Engineer: The target is the ribosomal silencing factor RsfS from Acidobacteriota: MCILSHYSTIRSGAILSGADRNQPDTPLWLVAVRAAESKKATEIKVLDLTGVTSFTDCFVVCTGANARQIQAITEEIGLKLKEHGEFPISMEGYNQAEWVLVDYGDFLVHIFSPRSRAYYDLERLWRNARNVEIPAA

The starting minibinder is: METPEEIFYRAHRALIRIASTYPILSREALEEALELLEEADEVVDDPDIDPRLRESYERVKAFFERLAR

Predicted starting complex, target first:
């Protein structure tokens, strides 16, 4: 009686093809960090919010020097995460490029102008969050 | 004229931004969040809403509902 279409309890898990993935240990927040670095973002920080709040698991926070760079950082993060099968749930602030906020579900990406970075000061607001060590590239 | 999808997306984006600055929430910001939740809840069951967006919304909704108690 069992047909392939009725094997709904079978899950491939995280590994679908070993040949396509050489030990996929890179967390998606780190993919975003590397993309930001490649576009010369500064003041890159990762805040672990688990145990602090429920609406997301961490913040990736960085600064771009001007609107063009902020938009380029945003676009590169989107491109690199798409290569990992991940896309934004939502995005706000791209056109103004003072505070771009991208929701990826388990983490939020915050890309600030220098003025907005100083004004909102998320690290101070969320000082109960753990600072995550960013591995050296 | 906004579609249900557009309403939900707009409300969700604002809610995430408000939640991200939560430690300095004013009463006015909390009231704005509650109004956005009502607006989003009116359309939350629309079948065209992205399920990932709905899931993220439910997490932020739960956050604000605990604050409002």
């Amino acid at each position: 009686m069992c047909i392939l279409s009725h094997y709904s309890t079978i899950r491939s898990g995280a590994i679908l093809s070993g040949a396509d993935r050489n030990q996929p240990d890179t967390p998606l927040w780190l993919v975003a960090v590397r993309a930001a670095e490649s576009k010369k973002a500064t003041e890159i920080k990762v805040l672990d919010l688990t145990g602090v709040t429920s609406f997301t698991d961490c913040f990736v926070v960085c600064t771009g020097a001007n609107a063009r760079q902020i938009q380029a950082i945003t676009e590169e993060i989107g491109l690199k995460l798409k290569e990992h099968g991940e896309f934004p749930i939502s995005m706000e602030g791209y056109n103004q490029a003072e505070w771009v906020l991208v929701d990826y579900g388990d983490f939020l990406v915050h890309i600030f102008s220098p003025r907005s970075r100083a004004y909102y000061d998320l690290e101070r607001l969320w000082r109960n969050a753990r600072n995550v060590e960013i591995p050296a590239a | 004229m906004e579609t249900p999808e557009e309403i939900f997306y707009r409300a969700h984006r604002a809610l995430i931004r408000i939640a991200s600055t939560y430690p300095i929430l004013s009463r006015e910001a909390l009231e704005e969040a509650l109004e956005l939740l009502e607006e989003a809840d009116e359309v939350v069951d629309d079948p065209d809403i992205d399920p990932r967006l709905r899931e993220s919304y439910e997490r932020v909704k739960a956050f604000f509902e605990r604050l409002a108690r």

Analyst: All structures and binding effects here come from computation, not measurement.

Engineer: Would the binder edits p.His12Ser, p.Ile16Val and p.Phe63Leu together be predicted to mature affinity?

Analyst: No, predicted affinity erodes sharply. In the starting binder, His12 hydrogen-bonds to target Asp103, Ile16 rests against Leu101 and Leu108, and Phe63 meets Phe55. Each replacement is smaller and may fall short of its partners, but the variant has no reliable placement to check.

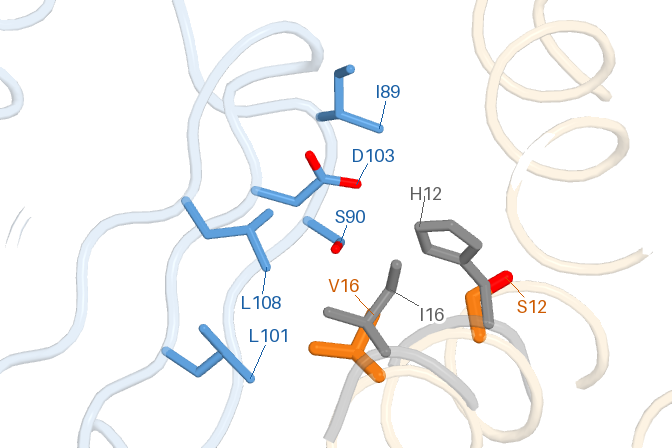
Edits p.Ile16Val and p.His12Ser, overlaid on the earlier pose near Leu101, Asp103 and Leu108, with old side chains gray, new ones orange and target residues blue. Throughout, dashed lines are the polar contacts of just the one model drawn; the description keeps to bonds found in a majority of the models.

Engineer: Is the variant with p.Arg13Asn, p.Leu53Pro and p.Arg66Leu a stronger predicted binder than the incumbent?

Analyst: No, about equivalent, so the start stays. Asn13 gives up arginine's hydrogen bond to the target's Met91 backbone and makes one to Ser90. Pro53 still touches target Ile89, while Leu66 loses the bond to Ser54. Those lost bonds seem dispensable, or offset by new ones.

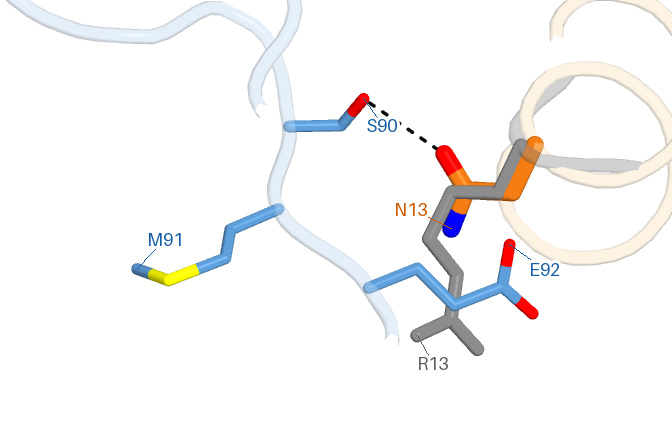
Edit p.Arg13Asn beside target Ser90, Met91 and Glu92.

Engineer: True or false: with p.Ser20Ile, p.Pro23Ala and p.Arg66Glu, modelled binding is less tight than the incumbent's.

Analyst: True, far less tight. Ile20 gains hydrophobic contacts with the target, but Ala23 only grazes Leu125, where proline lay against both Leu125 and Trp126. Glu66 loses the bond to target Ser54. This variant alone cannot separate their effects.

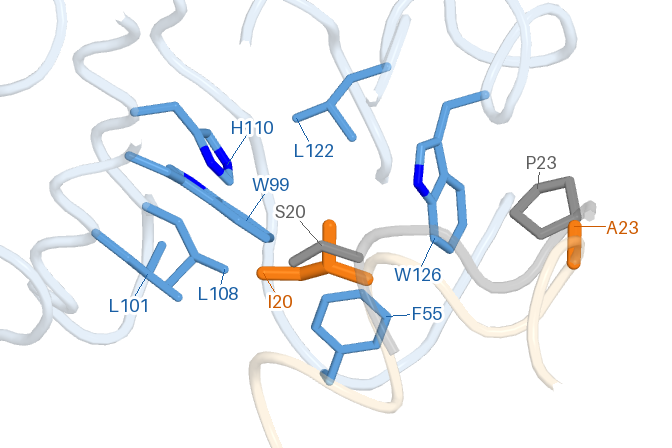
Edits p.Ser20Ile and p.Pro23Ala near target Trp99, Leu122 and Trp126.

Engineer: Do p.Tyr9Met, p.Arg17His and p.Arg52Ala favour or disfavour predicted binding?

Analyst: They strongly disfavour it, leaving the pose uncertain. Binder Tyr9, Arg17 and Arg52 hydrogen-bond to the target backbone at Met91, Trp99 and Phe87 respectively, and Arg52 also pairs with Glu86. The replacements probably cannot reproduce that network.

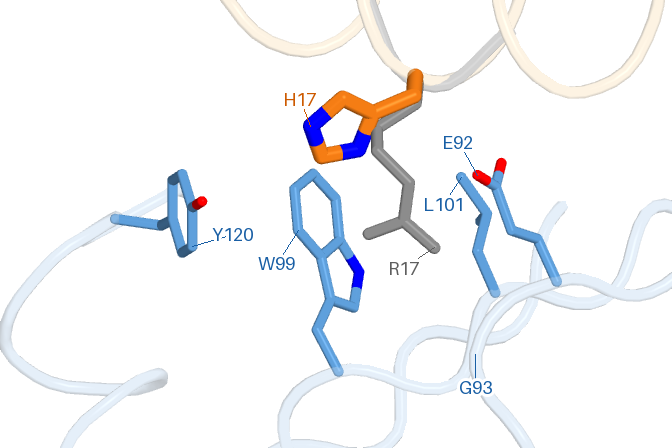
Edit p.Arg17His, overlaid on the earlier pose near target Glu92, Trp99 and Leu101.

Engineer: Would p.Ile16Ala, p.Leu53Val and p.Arg59Ile count as affinity-maturing in the model?

Analyst: No, predicted affinity falls steeply, and no dependable complex emerges. Arg59, in the binder's third helix, forms salt bridges with target Asp57 and Asp106, which isoleucine cannot do. The other edits trim side chains facing target Leu101, Leu108 and Ile89, so the blame may be shared.

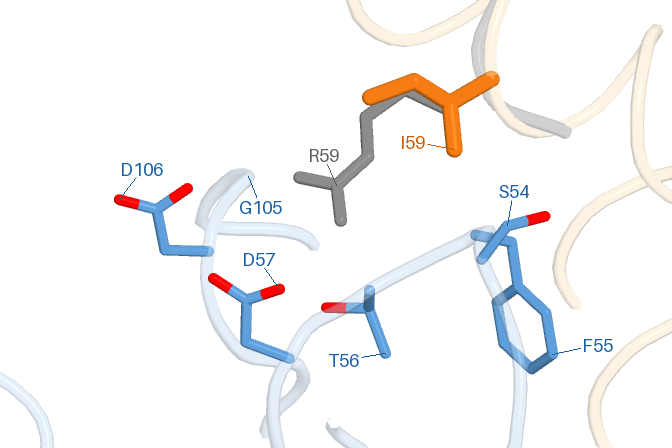
Edit p.Arg59Ile, overlaid on the earlier pose near target Asp57 and Asp106.

Engineer: Do p.Pro23Ile, p.Ile24Lys and p.Arg52Lys make a stronger predicted binder?

Analyst: No, a much weaker one, with no trustworthy pose. The binder's loop residues Pro23 and Ile24 cover target Leu125, a greasy surface that may suit lysine poorly. Lys52 keeps a positive charge for target Glu86 but lacks arginine's range of hydrogen bonds.

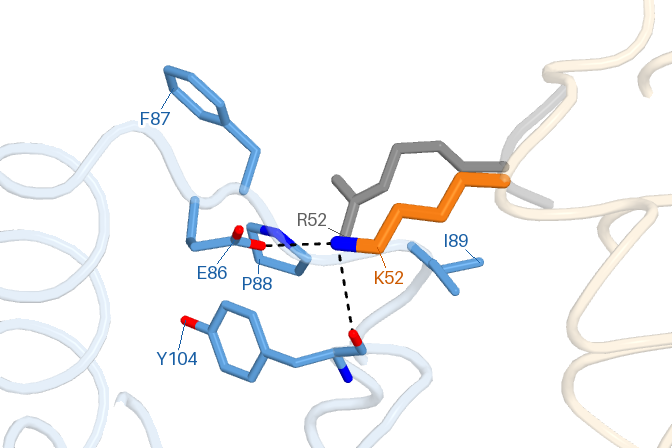
Edit p.Arg52Lys near target Glu86, Phe87 and Ile89.

Engineer: True or false: p.Ala19Met is expected to bind less tightly than the incumbent.

Analyst: True, by a wide margin. Ala19, in the binder's first helix, sits against target Phe55. With methionine the model finds no convincing arrangement, which suggests there is room only for a small side chain.

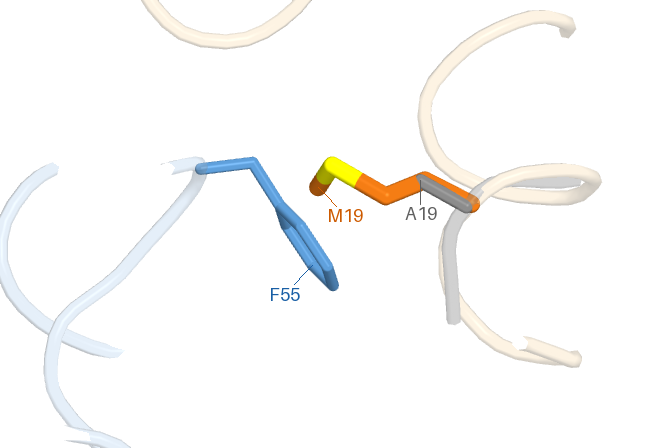
Edit p.Ala19Met, overlaid on the earlier pose beside target Phe55.

Engineer: Comment on how p.Arg59Met, p.Phe63Val and p.Arg66Lys affect predicted binding.

Analyst: They disfavour it heavily, and the placement becomes unreliable. Met59 has no charge for the target's aspartates, and Val63 lacks the ring that met Phe55. Lys66 seems a lesser suspect, since an earlier variant tolerates leucine there.

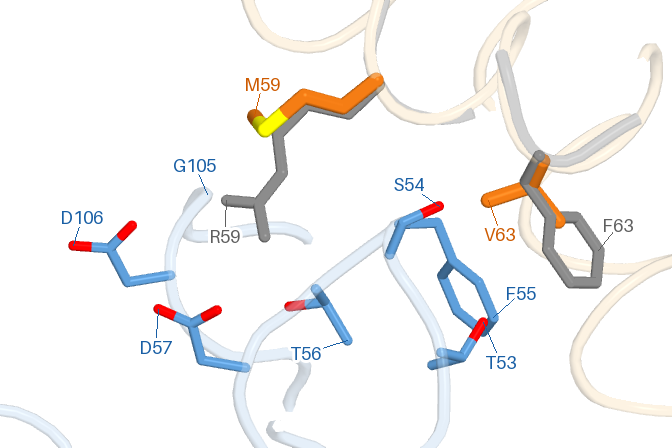
Edits p.Arg59Met and p.Phe63Val, overlaid on the earlier pose near target Phe55, Asp57 and Asp106.

Engineer: Would p.Arg17Trp mature predicted affinity?

Analyst: No, it erodes it. Tryptophan keeps arginine's contacts with target Glu92, Trp99 and Leu101 but loses the hydrogen bond to Trp99's backbone, and binder Arg13 slips off Glu92. The bulky indole may fit awkwardly.

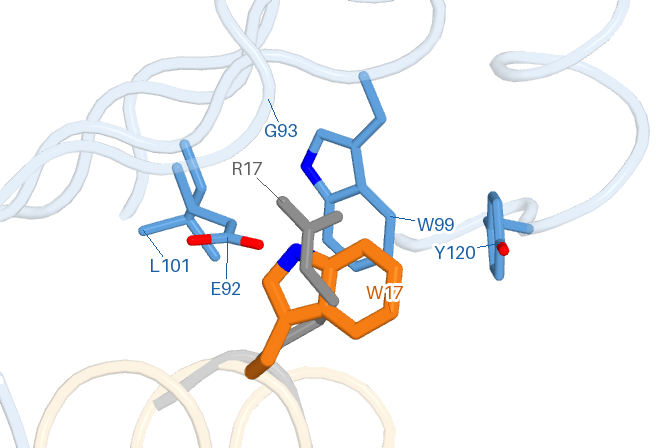
Edit p.Arg17Trp among target Glu92, Trp99 and Leu101.

Engineer: Is p.Ser20Ile alone a stronger predicted binder than the incumbent?

Analyst: Yes, stronger, and it becomes the incumbent. Ser20 offered only a backbone hydrogen bond to target Trp126. Isoleucine keeps that and reaches into a pocket lined by Phe55, Phe59, Trp99, Leu101, Leu108, His110 and Leu122. Burying this largely hydrophobic surface apparently outweighs the contacts that binder His12 and Ile16 lose. The earlier loss with Ile20 therefore probably comes from p.Pro23Ala, p.Arg66Glu or both.

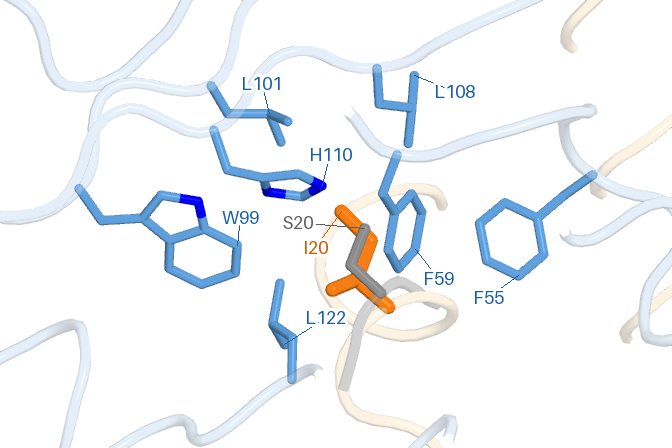
Edit p.Ser20Ile among target Phe55, Phe59, Trp99, Leu101, Leu108, His110 and Leu122.

Engineer: True or false: adding p.Arg59Tyr loosens modelled binding.

Analyst: True, drastically, and the pose is no longer credible. Tyrosine could in principle lie against target Phe55, but it cannot form salt bridges with Asp57 and Asp106. This lone edit implicates Arg59 directly, most likely through its charge and reach.

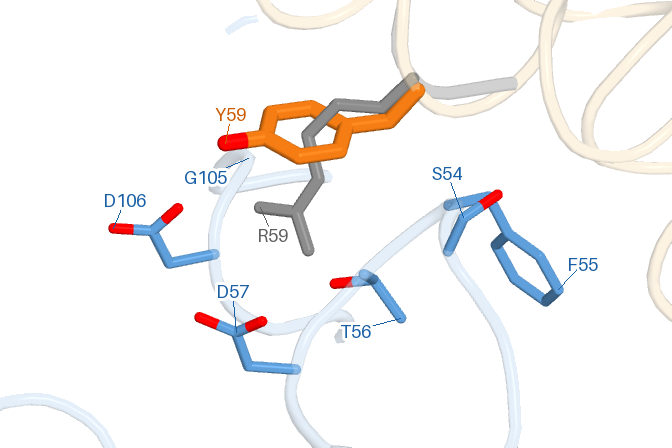
Edit p.Arg59Tyr, overlaid on the earlier pose near target Phe55, Asp57 and Asp106.

Engineer: Are p.Ile20His, p.Arg52Ser and p.Val60Met predicted to favour binding?

Analyst: They disfavour it greatly, with no secure docking. His20 would put a polar ring in the hydrophobic pocket, Ser52 is probably too short for target Glu86, and Met60 might crowd Phe55. Any of these could contribute.

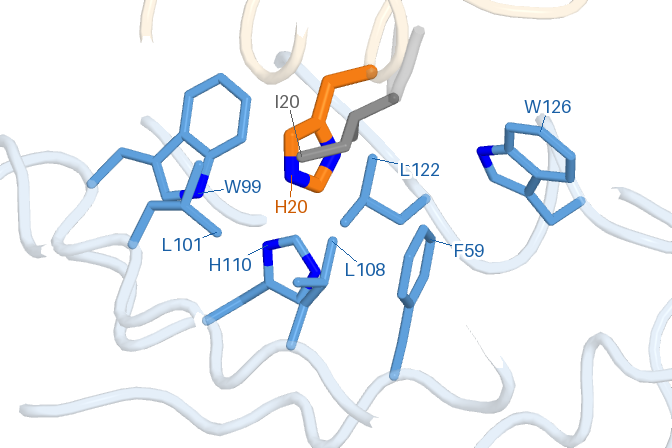
Edit p.Ile20His, overlaid on the earlier pose near target Phe59, Trp99 and Leu108.

Engineer: Would p.Tyr9Phe, p.Arg13Pro and p.Arg17Met be considered affinity-maturing by prediction?

Analyst: No, predicted affinity drops. Phe9, lacking tyrosine's hydroxyl, loses hold of target Ser90 and Met91. Pro13 loses the bond to Met91's backbone and may strain the first helix. Met17 still meets target Glu92 and Trp99, but without the salt bridge or the Leu101 contact.

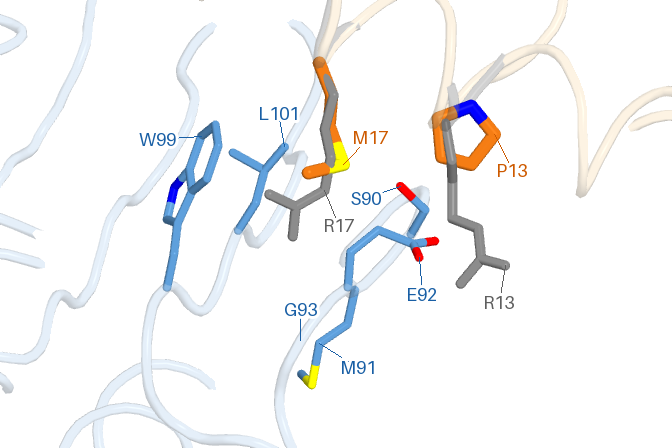
Edits p.Arg17Met and p.Arg13Pro near target Met91, Glu92 and Trp99.

Engineer: Is the variant with p.Arg17Tyr, p.Thr21Leu and p.Glu55Arg expected to outbind the incumbent?

Analyst: Yes, it is predicted stronger, and all these edits carry forward. Tyr17 lies against target Glu92, Trp99 and Leu101, while binder Arg13 now supplies the salt bridge to Glu92. Leu21 meets Trp99 and Tyr120 as threonine did, perhaps with a better hydrophobic match. Binder Arg55 just brushes Asp106, where glutamate had no lasting contact. No single edit can take the credit.

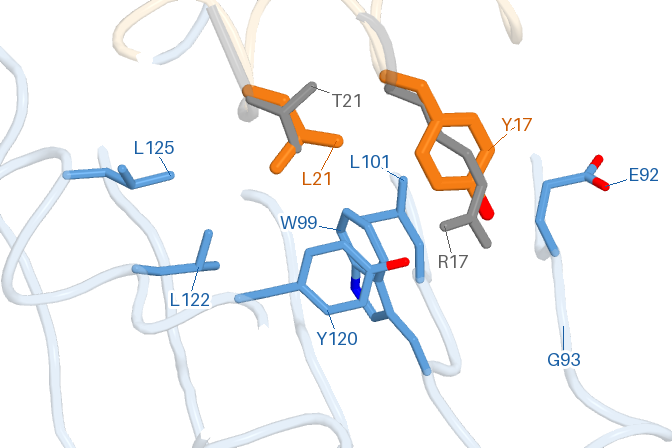
Edits p.Arg17Tyr and p.Thr21Leu near target Glu92, Trp99, Leu101 and Tyr120.

Engineer: True or false: p.Arg13Pro, p.Tyr17Ala and p.Val60Ile weaken predicted binding.

Analyst: True, severely. Ala17 loses tyrosine's hold on target Glu92, Trp99 and Leu101, and Pro13 cannot keep the salt bridge to Glu92. Ile60 still touches Phe55. The losses along the first helix are plausible causes, though none is isolated.

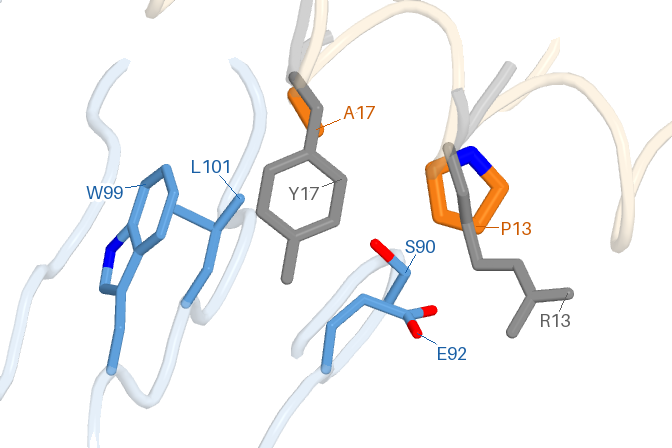
Edits p.Arg13Pro and p.Tyr17Ala near target Glu92, Trp99 and Leu101.

Engineer: Does p.Arg55Ala favour or disfavour modelled binding?

Analyst: It does neither, so the incumbent keeps Arg55. Alanine drops the faint contact with target Asp106 at no evident cost. That suggests the earlier gain owes more to Tyr17, Leu21 or both.

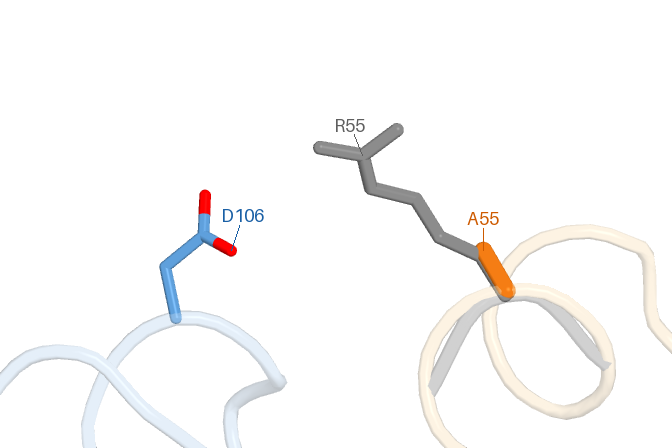
Edit p.Arg55Ala near target Asp106.

Engineer: Would p.Val60Ile on its own mature computed affinity?

Analyst: No, it lowers it. Both side chains touch target Phe55, so the contacts offer little explanation. The extra carbon may crowd a snug spot.

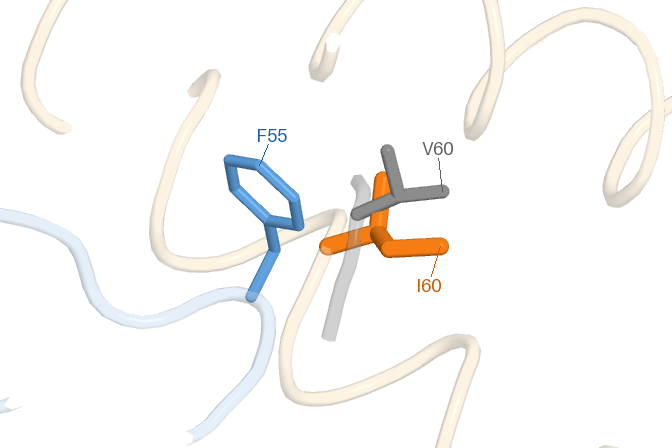
Edit p.Val60Ile beside target Phe55.

Engineer: Is p.Ile20Ser a stronger predicted binder than the incumbent?

Analyst: No, far weaker. Serine keeps the backbone bond to target Trp126 and touches Trp99, but vacates the rest of the pocket. Binder Tyr9, His12 and Arg13 regain hydrogen bonds, which evidently cannot replace that burial.

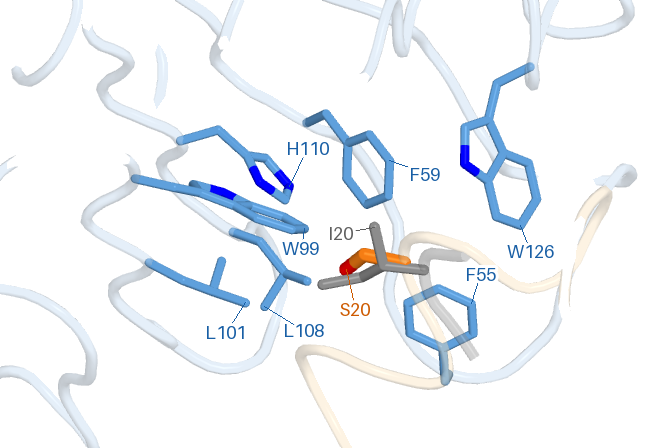
Edit p.Ile20Ser among target Phe55, Trp99, Leu101 and Trp126.

Engineer: True or false: p.Arg13Pro, p.Arg52Gln and p.Arg59Ile give looser predicted binding.

Analyst: True, much looser, with no well-defined complex. Binder Arg13 and Arg59 can no longer form their salt bridges, and Gln52 may not reach the target backbone at Phe87 and Pro88. This fits the other Arg59 replacements, without isolating a cause.

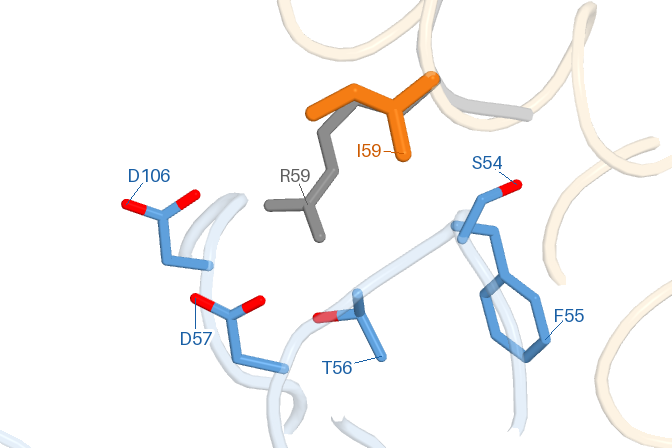
Edit p.Arg59Ile, overlaid on the earlier pose near target Ser54, Asp57 and Asp106.

Engineer: Which design comes out best overall?

Analyst: The one carrying p.Arg17Tyr, p.Ser20Ile, p.Thr21Leu and p.Glu55Arg. It has a confidently modelled interface and is predicted to bind far better than the start: METPEEIFYRAHRALIYIAILYPILSREALEEALELLEEADEVVDDPDIDPRLRRSYERVKAFFERLAR

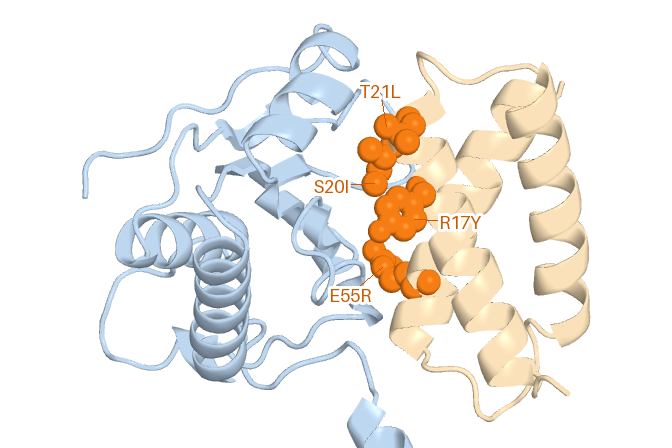
The final complex, with the target pale blue, the binder pale orange and side chains that differ from the start as orange spheres.

Engineer: What does this target want from a binder?

Analyst: The predictions most clearly favour isoleucine at binder position 20, filling the hydrophobic pocket, and arginine at 59, facing target Asp57 and Asp106. They also favour Tyr17 and Leu21, as a pair, against target Trp99, and compact Ala19 and Val60 beside Phe55. Binder Pro23 and Ile24 over target Leu125, Tyr9 at Ser90, Arg52 near Phe87 and Phe63 against Phe55 look worth keeping, though that evidence comes from combined edits. Binder position 55 seems permissive, and 13, 53 and 66 tolerate some change.

The predictions argue against a small or polar residue at binder position 20, an uncharged one at 59, extra bulk at 19 or 60, tryptophan at 17 and, less certainly, proline at 13.